Editing an antibody against a bacterial tetratricopeptide repeat protein

The surface this antibody covered was mostly helical, with a short loop running through it and acidic side chains scattered among aromatic and aliphatic ones. It belonged to a bacterial tetratricopeptide repeat protein, possibly a single domain of it. All structures and binding outcomes here were computed predictions, not measurements.

Target: MAIQHLQALELAAQGDWNGAHRLIQNYEDSFACMIHGYLHYVEGDKGNAAYWYQRAGRSVPASSLSEEFDRLYNLAKQI

Starting antibody Fv: VH: EVQLQQSGPDLVKPGASVKISCKTSGYTFTDYTMHWVKQSHGKSLEWIGGIYPKHEITSYNQKFKDKATMTVDKSSSTGYMELRSLTSEDSAVYYCTRHDFLRPKSYKFDYWGQGTLVTVSS VL: DIQMTQTTSSLSASLGDRVTITCSASQGISNYLNWYQQKPDGTVKLLIYYTSNLASGVPSRFSGSGSGTDYSLTISNLEPEDIATYYCQQSYSLPFTFGGGTKLEIK

In silico complex, binder last:
């Protein structure tokens, strides 16, 4: 179910980092871990970003923050 | 230079609708969110909502979710806010403003439109 | 919703004075606090973001400080163009909320 993933990304897009983080931290699926990692990446917490992306089987992205947001949001919409 | 140019003042009757425009220039419209703020005469500023043009993601203050509708036209770099079912309580100055969401420590309304006065009179 | 309170609604001071405007939040906002200036003609400008960062083009006589729930804006050498209403705003969580404003008048 993608509703929590989509909601977290929509909160992030409107500048509610804390709301997005509070929501997504309650989920442990791979996609939730990527979103969680993204939130730490945008705040500049590279250690936590790497941790959560690794739990999703990925490294921290080399793309820009806005490109990563677009990728995650498009994935959330497809579910 | 970043500019947000709003449509001119409106005098409208109760029960009608009004649509305020906010034309932007000097930046990439789809890279920032646009937010709307109400200021009633002699009162504080109230956040109405925000829209991210790239994906048309909207968030509304619950107080305004049945009153306001935000839209964008990406081809003209213009945002709109429609206020419906107007009452005297809707008489206010309305501002559009720009917000960046990619860096939490930089969350701010950094550029503002000049404001649009809406007057609802019987 | 996070309530922002500016207990002083109006303040009079002399040119050259040091003026401090305060703002409190109903809960901790982790320094996500901005200050705006509204001139009498209705023009709104950002002054300070994230508690203490000076916005581009803003004179260095403006400064911000605070933490937790309690924040302040200081003007260190009051100028005639500083006649305005000053608003704090929390950027911690939606809905974004503003203080009631502090109108600054010069004697």
């Amino acid at each position: 179910m993608a509703i929590q993933h989509l909601q977290a990304l929509e909160l992030a897009a409107q500048g509610d980092w804390n709301g997005a983080h509070r929501l997504i931290q309650n989920y442990e699926d791979s996609f939730a871990c990527m979103i969680h990692g993204y939130l730490h990446y945008v705040e500049g917490d590279k250690g936590n970003a790497a941790y959560w992306y690794q739990r999703a089987g990925r490294s921290v992205p080399a793309s820009s923050l806005s490109e990563e947001f677009d990728r995650l949001y498009n994935l959330a919409k497809q579910i | 230079e970043v500019q947000l140019q709003q449509s001119g003042p409106d005098l409208v009757k109760p029960g009608a609708s009004v649509k305020i425009s906010c034309k932007t220039s000097g930046y990439t419209f789809t890279d920032y969110t646009m937010h709307w703020v109400k200021q009633s005469h002699g009162k504080s500023l109230e956040w109405i909502g925000g829209i991210y043009p790239k994906h048309e993601i909207t968030s509304y203050n619950q107080k305004f979710k049945d009153k306001a509708t935000m839209t964008v036209d990406k081809s003209s770099s213009t945002g709109y806010m429609e206020l419906r079912s107007l009452t005297s309580e809707d008489s206010a100055v309305y501002y559009c403003t720009r917000h960046d969401f990619l860096r939490p420590k930089s969350y701010k309304f950094d550029y503002w439109g000049q404001g649009t006065l809406v007057t609802v009179s019987s | 919703d996070i309530q922002m309170t500016q207990t002083t609604s109006s303040l009079s001071a002399s040119l050259g004075d040091r003026v401090t405007i305060t703002c409190s939040a109903s809960q901790g906002i982790s320094n996500y606090l901005n200050w705006y200036q509204q001139k009498p003609d209705g023009t709104v400008k950002l002054l300070i973001y994230y508690t203490s960062n000076l916005a581009s083009g803003v004179p260095s006589r403006f400064s911000g400080s605070g933490s937790g729930t309690d924040y302040s804006l200081t003007i260190s050498n009051l100028e005639p163009e500083d006649i305005a209403t000053y608003y704090c705003q929390q950027s911690y969580s939606l809905p974004f909320t503003f203080g009631g404003g502090t109108k600054l008048e010069i004697k």

H: and L: mark the antibody's heavy and light chains, each numbered sequentially, and residues without a prefix are the target's. Each mutant was built on the current lead, the best design up to that point, and compared with it.

The first edit, H:Tyr52Arg, replaced a CDR-H2 ring that lay against Phe69. Computed binding went down. The arginine still touched Phe69 and added a hydrogen bond to Ser66 and a salt bridge to Asp70, but H:His55 lost Phe69. The polar gains probably could not replace ring-on-ring packing.

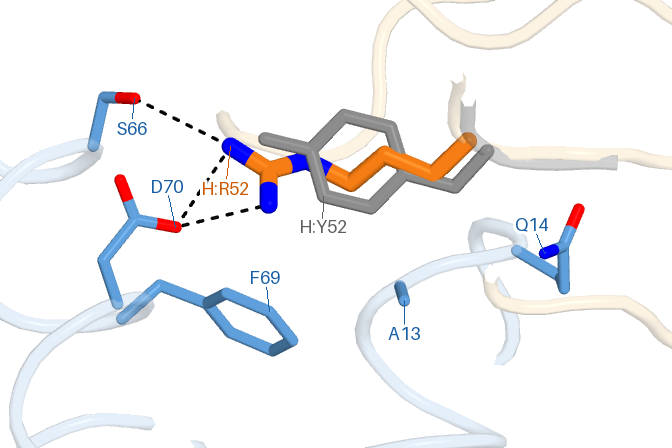
H:Tyr52Arg near Ser66, Phe69 and Asp70, with the old side chain gray, the new one orange and target residues blue. The close-ups each come from a single predicted structure, whose polar contacts are dashed; a bond that most other predictions lack is treated as absent in the text.

H:Tyr107Arg came paired with L:Leu94Lys. The CDR-H3 tyrosine had rested on Gly15 and Trp17, and the CDR-L3 leucine had packed on Asp16, with a backbone hydrogen bond. Predicted affinity fell. The arginine reached Glu43 for a salt bridge but left Gly15, and the lysine lost the hydrogen bond. Nearby residues also gave up packing on Phe69 and Val42, perhaps outweighing the new charge pair.

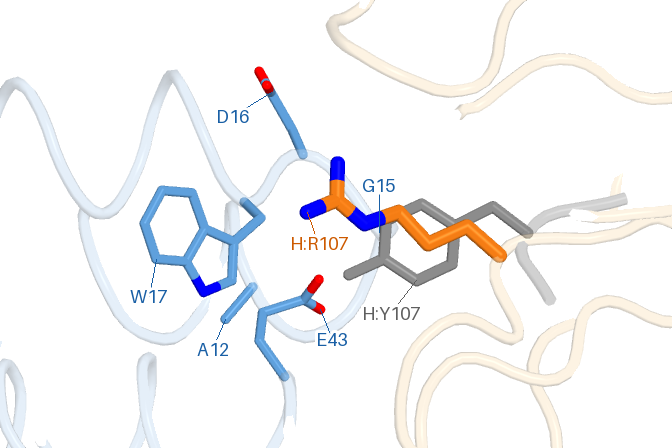
H:Tyr107Arg with Gly15, Trp17 and Glu43.

H:Ile57Leu and H:Tyr107Glu changed that same tyrosine along with a CDR-H2 isoleucine that touched Glu10, Phe69 and Tyr73 and made a backbone hydrogen bond to Gln14. The calculation disfavored the pair. Leucine kept everything but Phe69, while glutamate found no lasting partner. Either loss of packing could have been responsible.

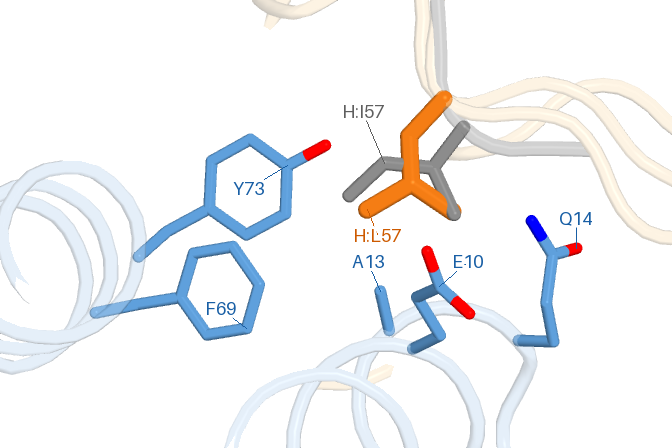
H:Ile57Leu beside Glu10, Gln14, Phe69 and Tyr73.

Two CDR-H2 edits followed, H:His55Asp and H:Ser59His. The original histidine had packed on Phe69 and Tyr73 and hydrogen-bonded to Asp70, while the serine touched Gln14. This mutant was expected to be a far weaker binder. H:His59 still met Gln14, but H:Asp55 kept only Tyr73 and put a negative charge beside Asp70. Repulsion in place of a hydrogen bond was the likelier cause.

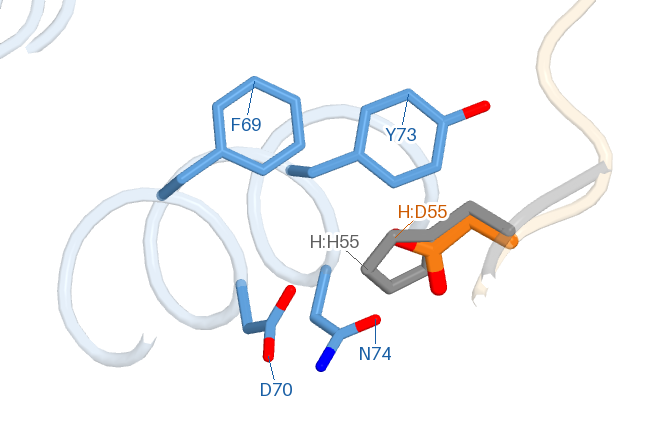
H:His55Asp near Phe69, Asp70 and Tyr73.

H:Gly50Ala altered a CDR-H2 glycine with a backbone hydrogen bond to Gln14, and L:Leu94Thr accompanied it at the Asp16 contact. Computed binding held about level. Both new residues packed on Gln14, and the threonine added a hydrogen bond to Asp16. However, H:Ala50 and H:Ile57 lacked the earlier backbone bonds to Gln14, so gains and losses may have cancelled.

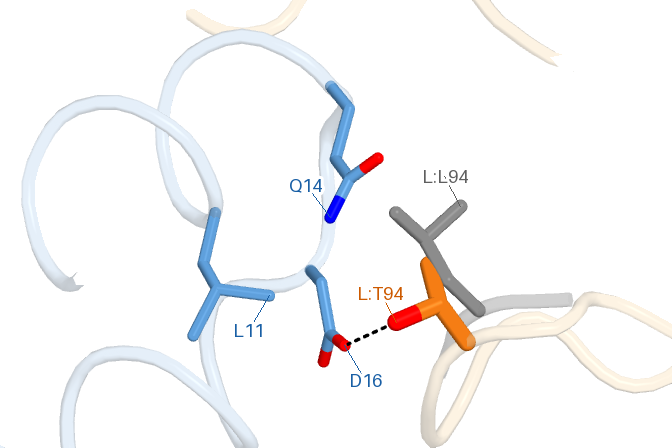
L:Leu94Thr with Leu11, Gln14 and Asp16.

H:Tyr52Phe removed just the hydroxyl from the ring lying on Phe69. Predicted affinity was essentially unchanged. Phenylalanine made the same contact, which suggested that the ring was the useful part.

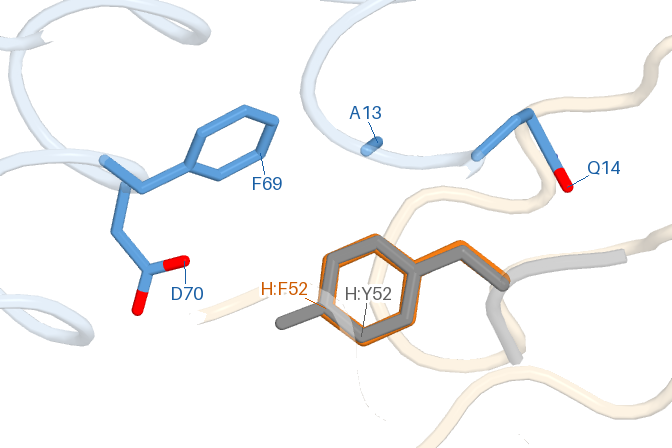
H:Tyr52Phe next to Phe69 and Asp70.

H:Ile57Gln put an amide where the isoleucine had met Glu10, Phe69 and Tyr73. Computed binding went down sharply. Glutamine kept Glu10 and gained a hydrogen bond to Gln14, but it left both aromatic rings, and H:His55 slipped off Phe69. This spot appeared to need hydrophobic packing more than another polar bond.

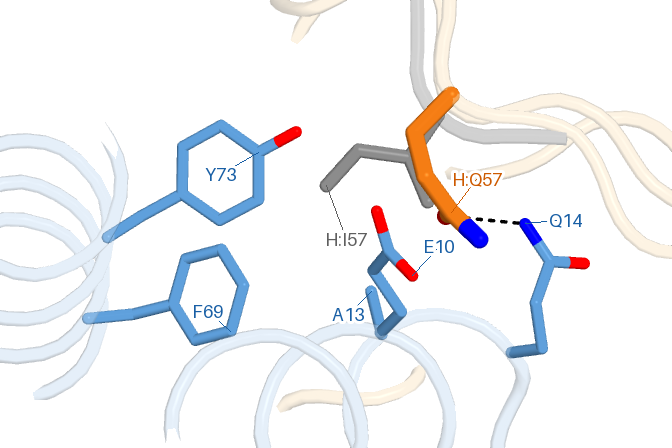
H:Ile57Gln among Glu10, Gln14, Phe69 and Tyr73.

H:His55Glu replaced the histidine bonded to Asp70, while L:Tyr92Asn replaced a CDR-L3 ring that packed on Asn18. Together they were expected to reduce affinity. The asparagine traded that packing for an added hydrogen bond to Asn18. The glutamate, like aspartate before it, lost Phe69 and sat close to Asp70, again pointing to charge repulsion.

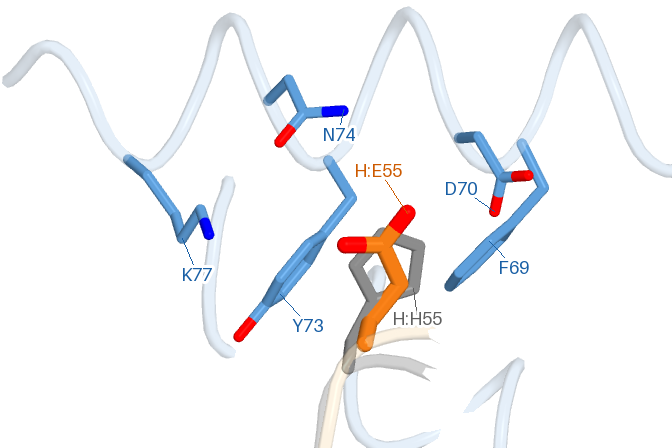
H:His55Glu near Phe69, Asp70 and Tyr73.

H:Ile57Gly and H:Pro104Gly stripped two side chains, the isoleucine against Phe69 and Tyr73 and a CDR-H3 proline against Trp17, Val42 and Glu43. Predicted affinity fell steeply. Both glycines only grazed the target. Lost packing and a floppier backbone were plausible causes, though each edit's share was unknown.

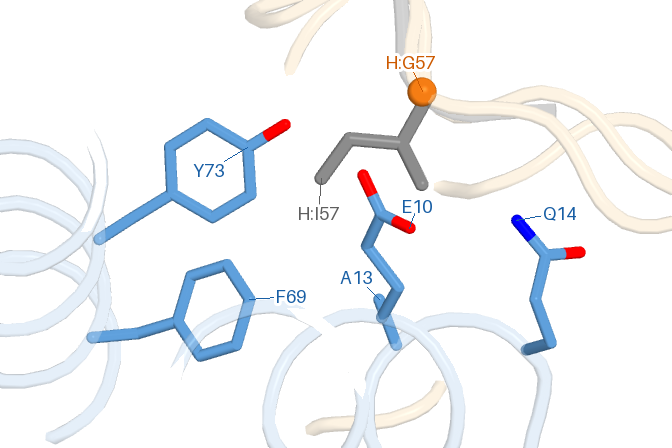
H:Ile57Gly with Glu10, Gln14, Phe69 and Tyr73.

H:Pro104Arg put a long, positive side chain where the proline met Trp17, Val42 and Glu43. Computed binding went up, and this mutant became the current lead. Arginine kept the proline's packing and added a salt bridge to Glu43, a hydrogen bond to Asn18 and a backbone-to-backbone hydrogen bond with Val42. Unlike proline, it had a backbone NH to offer. Adding polar bonds while preserving the local packing probably outweighed losses elsewhere, including H:Tyr107's contact with Trp17.

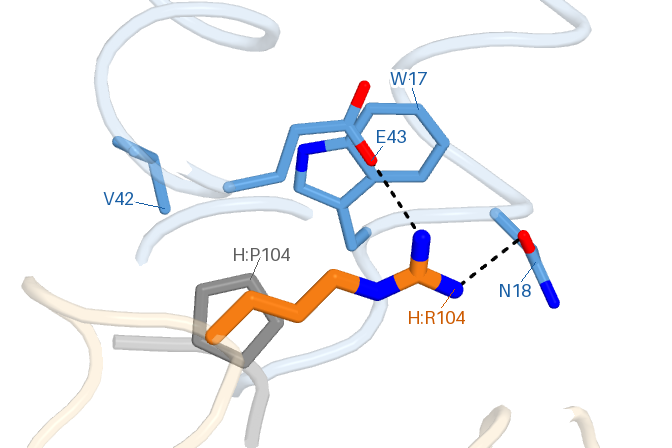
H:Pro104Arg with Trp17, Asn18, Val42 and Glu43.

With H:Arg104 in place, H:Ile57Gln was combined with L:Tyr32Asn. The isoleucine now touched Ala13 as well as its earlier partners, whereas the CDR-L1 tyrosine only brushed Glu43. The mutant was expected to be a weaker binder. The asparagine made no steady contact, and glutamine again abandoned Phe69 and Tyr73. Its earlier showing alone made glutamine the main suspect.

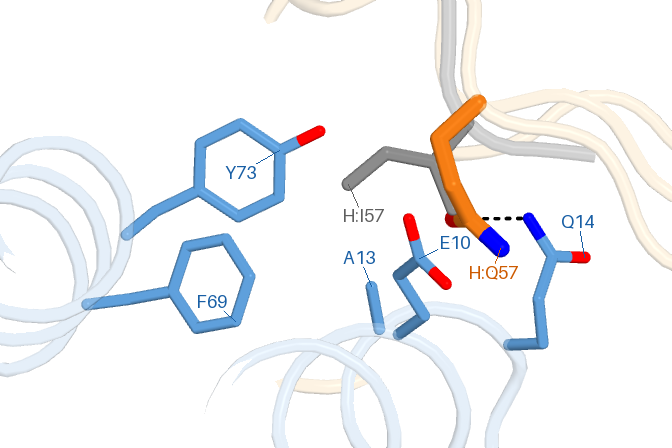
H:Ile57Gln beside Glu10, Ala13, Phe69 and Tyr73.

H:His55Tyr and L:Leu94Ser came next. In the current lead, the histidine bonded to Asp70 and touched Tyr73, and the leucine packed on Asp16. Predicted affinity rose, so both edits were carried forward. Tyrosine kept the hydrogen bond and packed across Phe69, Asp70 and Tyr73, while serine kept the Asp16 contact and restored a backbone hydrogen bond there. A larger ring able to donate a hydrogen bond plausibly suited this aromatic, acidic patch, but neither edit was tested alone.

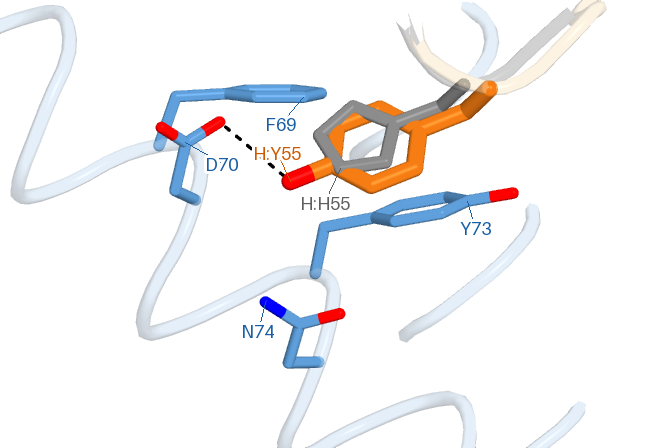
H:His55Tyr against Phe69, Asp70 and Tyr73.

H:Gly50Pro and L:Ser93Thr changed residues that by now made only glancing contact, the glycine with Gln14 and the CDR-L3 serine with Asp16 and Asn18. The calculation had no clear preference. Proline packed on Gln14 and threonine hydrogen-bonded to Asp16, but H:Ile57 lost its backbone bond to Gln14, possibly an even trade.

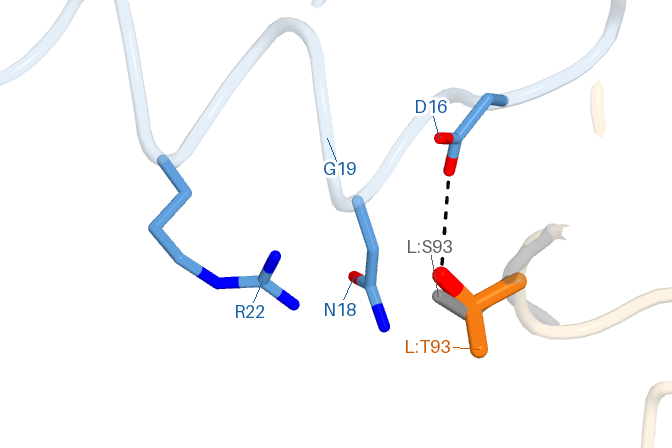
L:Ser93Thr near Asp16 and Asn18.

H:Tyr107Gln and L:Phe96Asn, the latter in CDR-L3, replaced two rings resting on Gly15. Computed binding hardly moved. Glutamine kept the contact and asparagine let it go, so neither ring seemed essential in this lead.

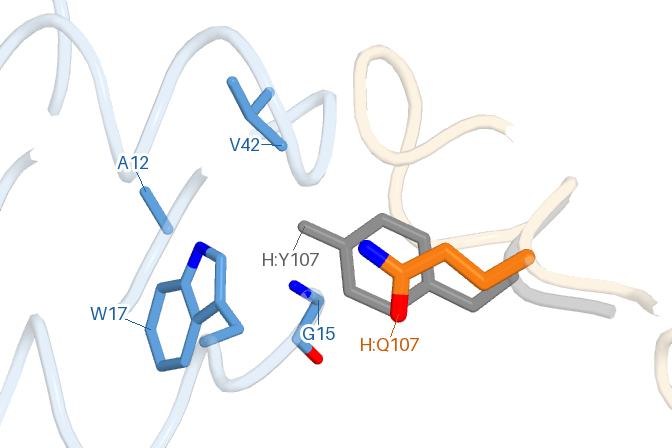
H:Tyr107Gln with Gly15 and Trp17.

H:Ile51Tyr enlarged a CDR-H2 residue that scarcely reached Gln14. Predicted affinity stayed about the same. The tyrosine was just as marginal a contact, so its extra bulk apparently went unused.

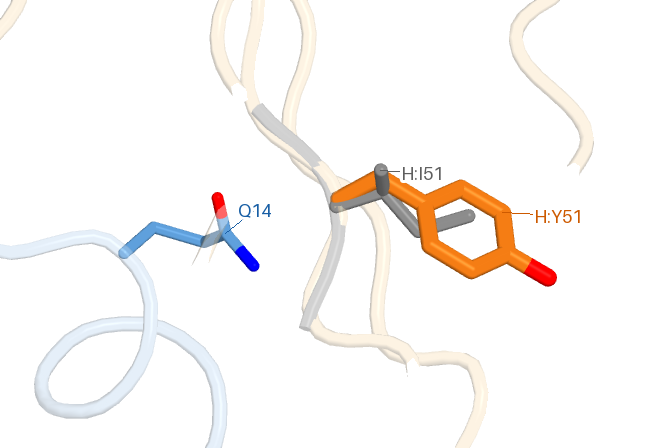
H:Ile51Tyr near Gln14.

H:Tyr52Ala and H:Tyr55Pro removed two rings that lay on Phe69, the second also touching Tyr73 and bonding to Asp70. The calculation strongly disfavored this mutant. Alanine lost steady contact with the target. Proline still touched Phe69 and Tyr73 but lost Asp70, and H:Lys54's salt bridge to Asp70 broke too. Thinner aromatic packing and the loss of Asp70 probably both contributed.

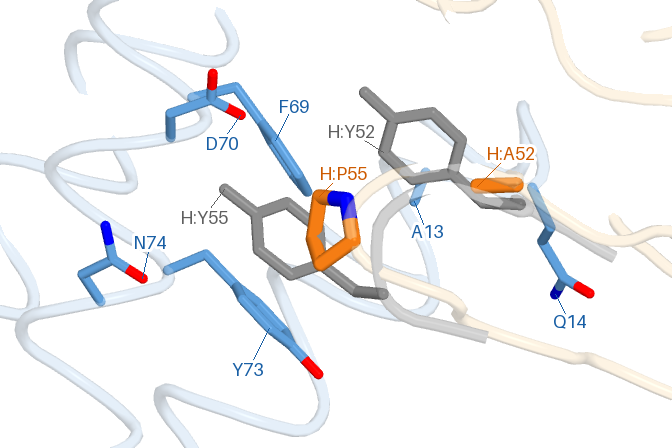
H:Tyr52Ala and H:Tyr55Pro with Phe69, Asp70 and Tyr73.

The best design overall carried H:His55Tyr, H:Pro104Arg and L:Leu94Ser. It was expected to be a far stronger binder than the start, and its interface was modelled with confidence.

Final design: VH: EVQLQQSGPDLVKPGASVKISCKTSGYTFTDYTMHWVKQSHGKSLEWIGGIYPKYEITSYNQKFKDKATMTVDKSSSTGYMELRSLTSEDSAVYYCTRHDFLRRKSYKFDYWGQGTLVTVSS VL: DIQMTQTTSSLSASLGDRVTITCSASQGISNYLNWYQQKPDGTVKLLIYYTSNLASGVPSRFSGSGSGTDYSLTISNLEPEDIATYYCQQSYSSPFTFGGGTKLEIK

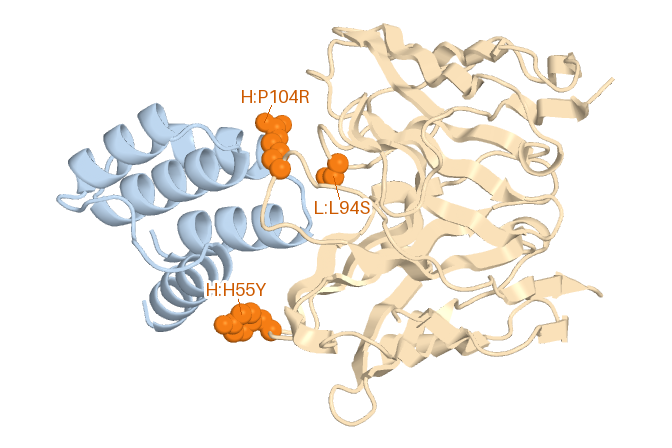
The final complex, with the target pale blue, the binder pale orange and side chains that differ from the start as orange spheres.

Overall, the predictions favored aromatic and hydrophobic cover for Phe69 and Tyr73. That meant a ring at H:52, either tyrosine or phenylalanine, isoleucine at H:57 and, as one of a pair of edits, tyrosine at H:55. H:Phe101 and H:Leu102, never varied, extended the packing over Ala13, Phe69, Leu65 and Ser66. The target's acids were best met by partners that preserved the packing: H:Tyr55 and H:Lys54 at Asp70, H:Arg104 at Glu43, and perhaps a small polar residue at L:94 beside Asp16. There was more freedom at H:50, H:51, L:93 and L:96.

The calculation disfavored mutants with an acid at H:55, glutamine or glycine at H:57, arginine or alanine at H:52, or a charge at H:107, though many of these came with a second edit. Above all, it argued against buying a hydrogen bond or salt bridge at the cost of close packing.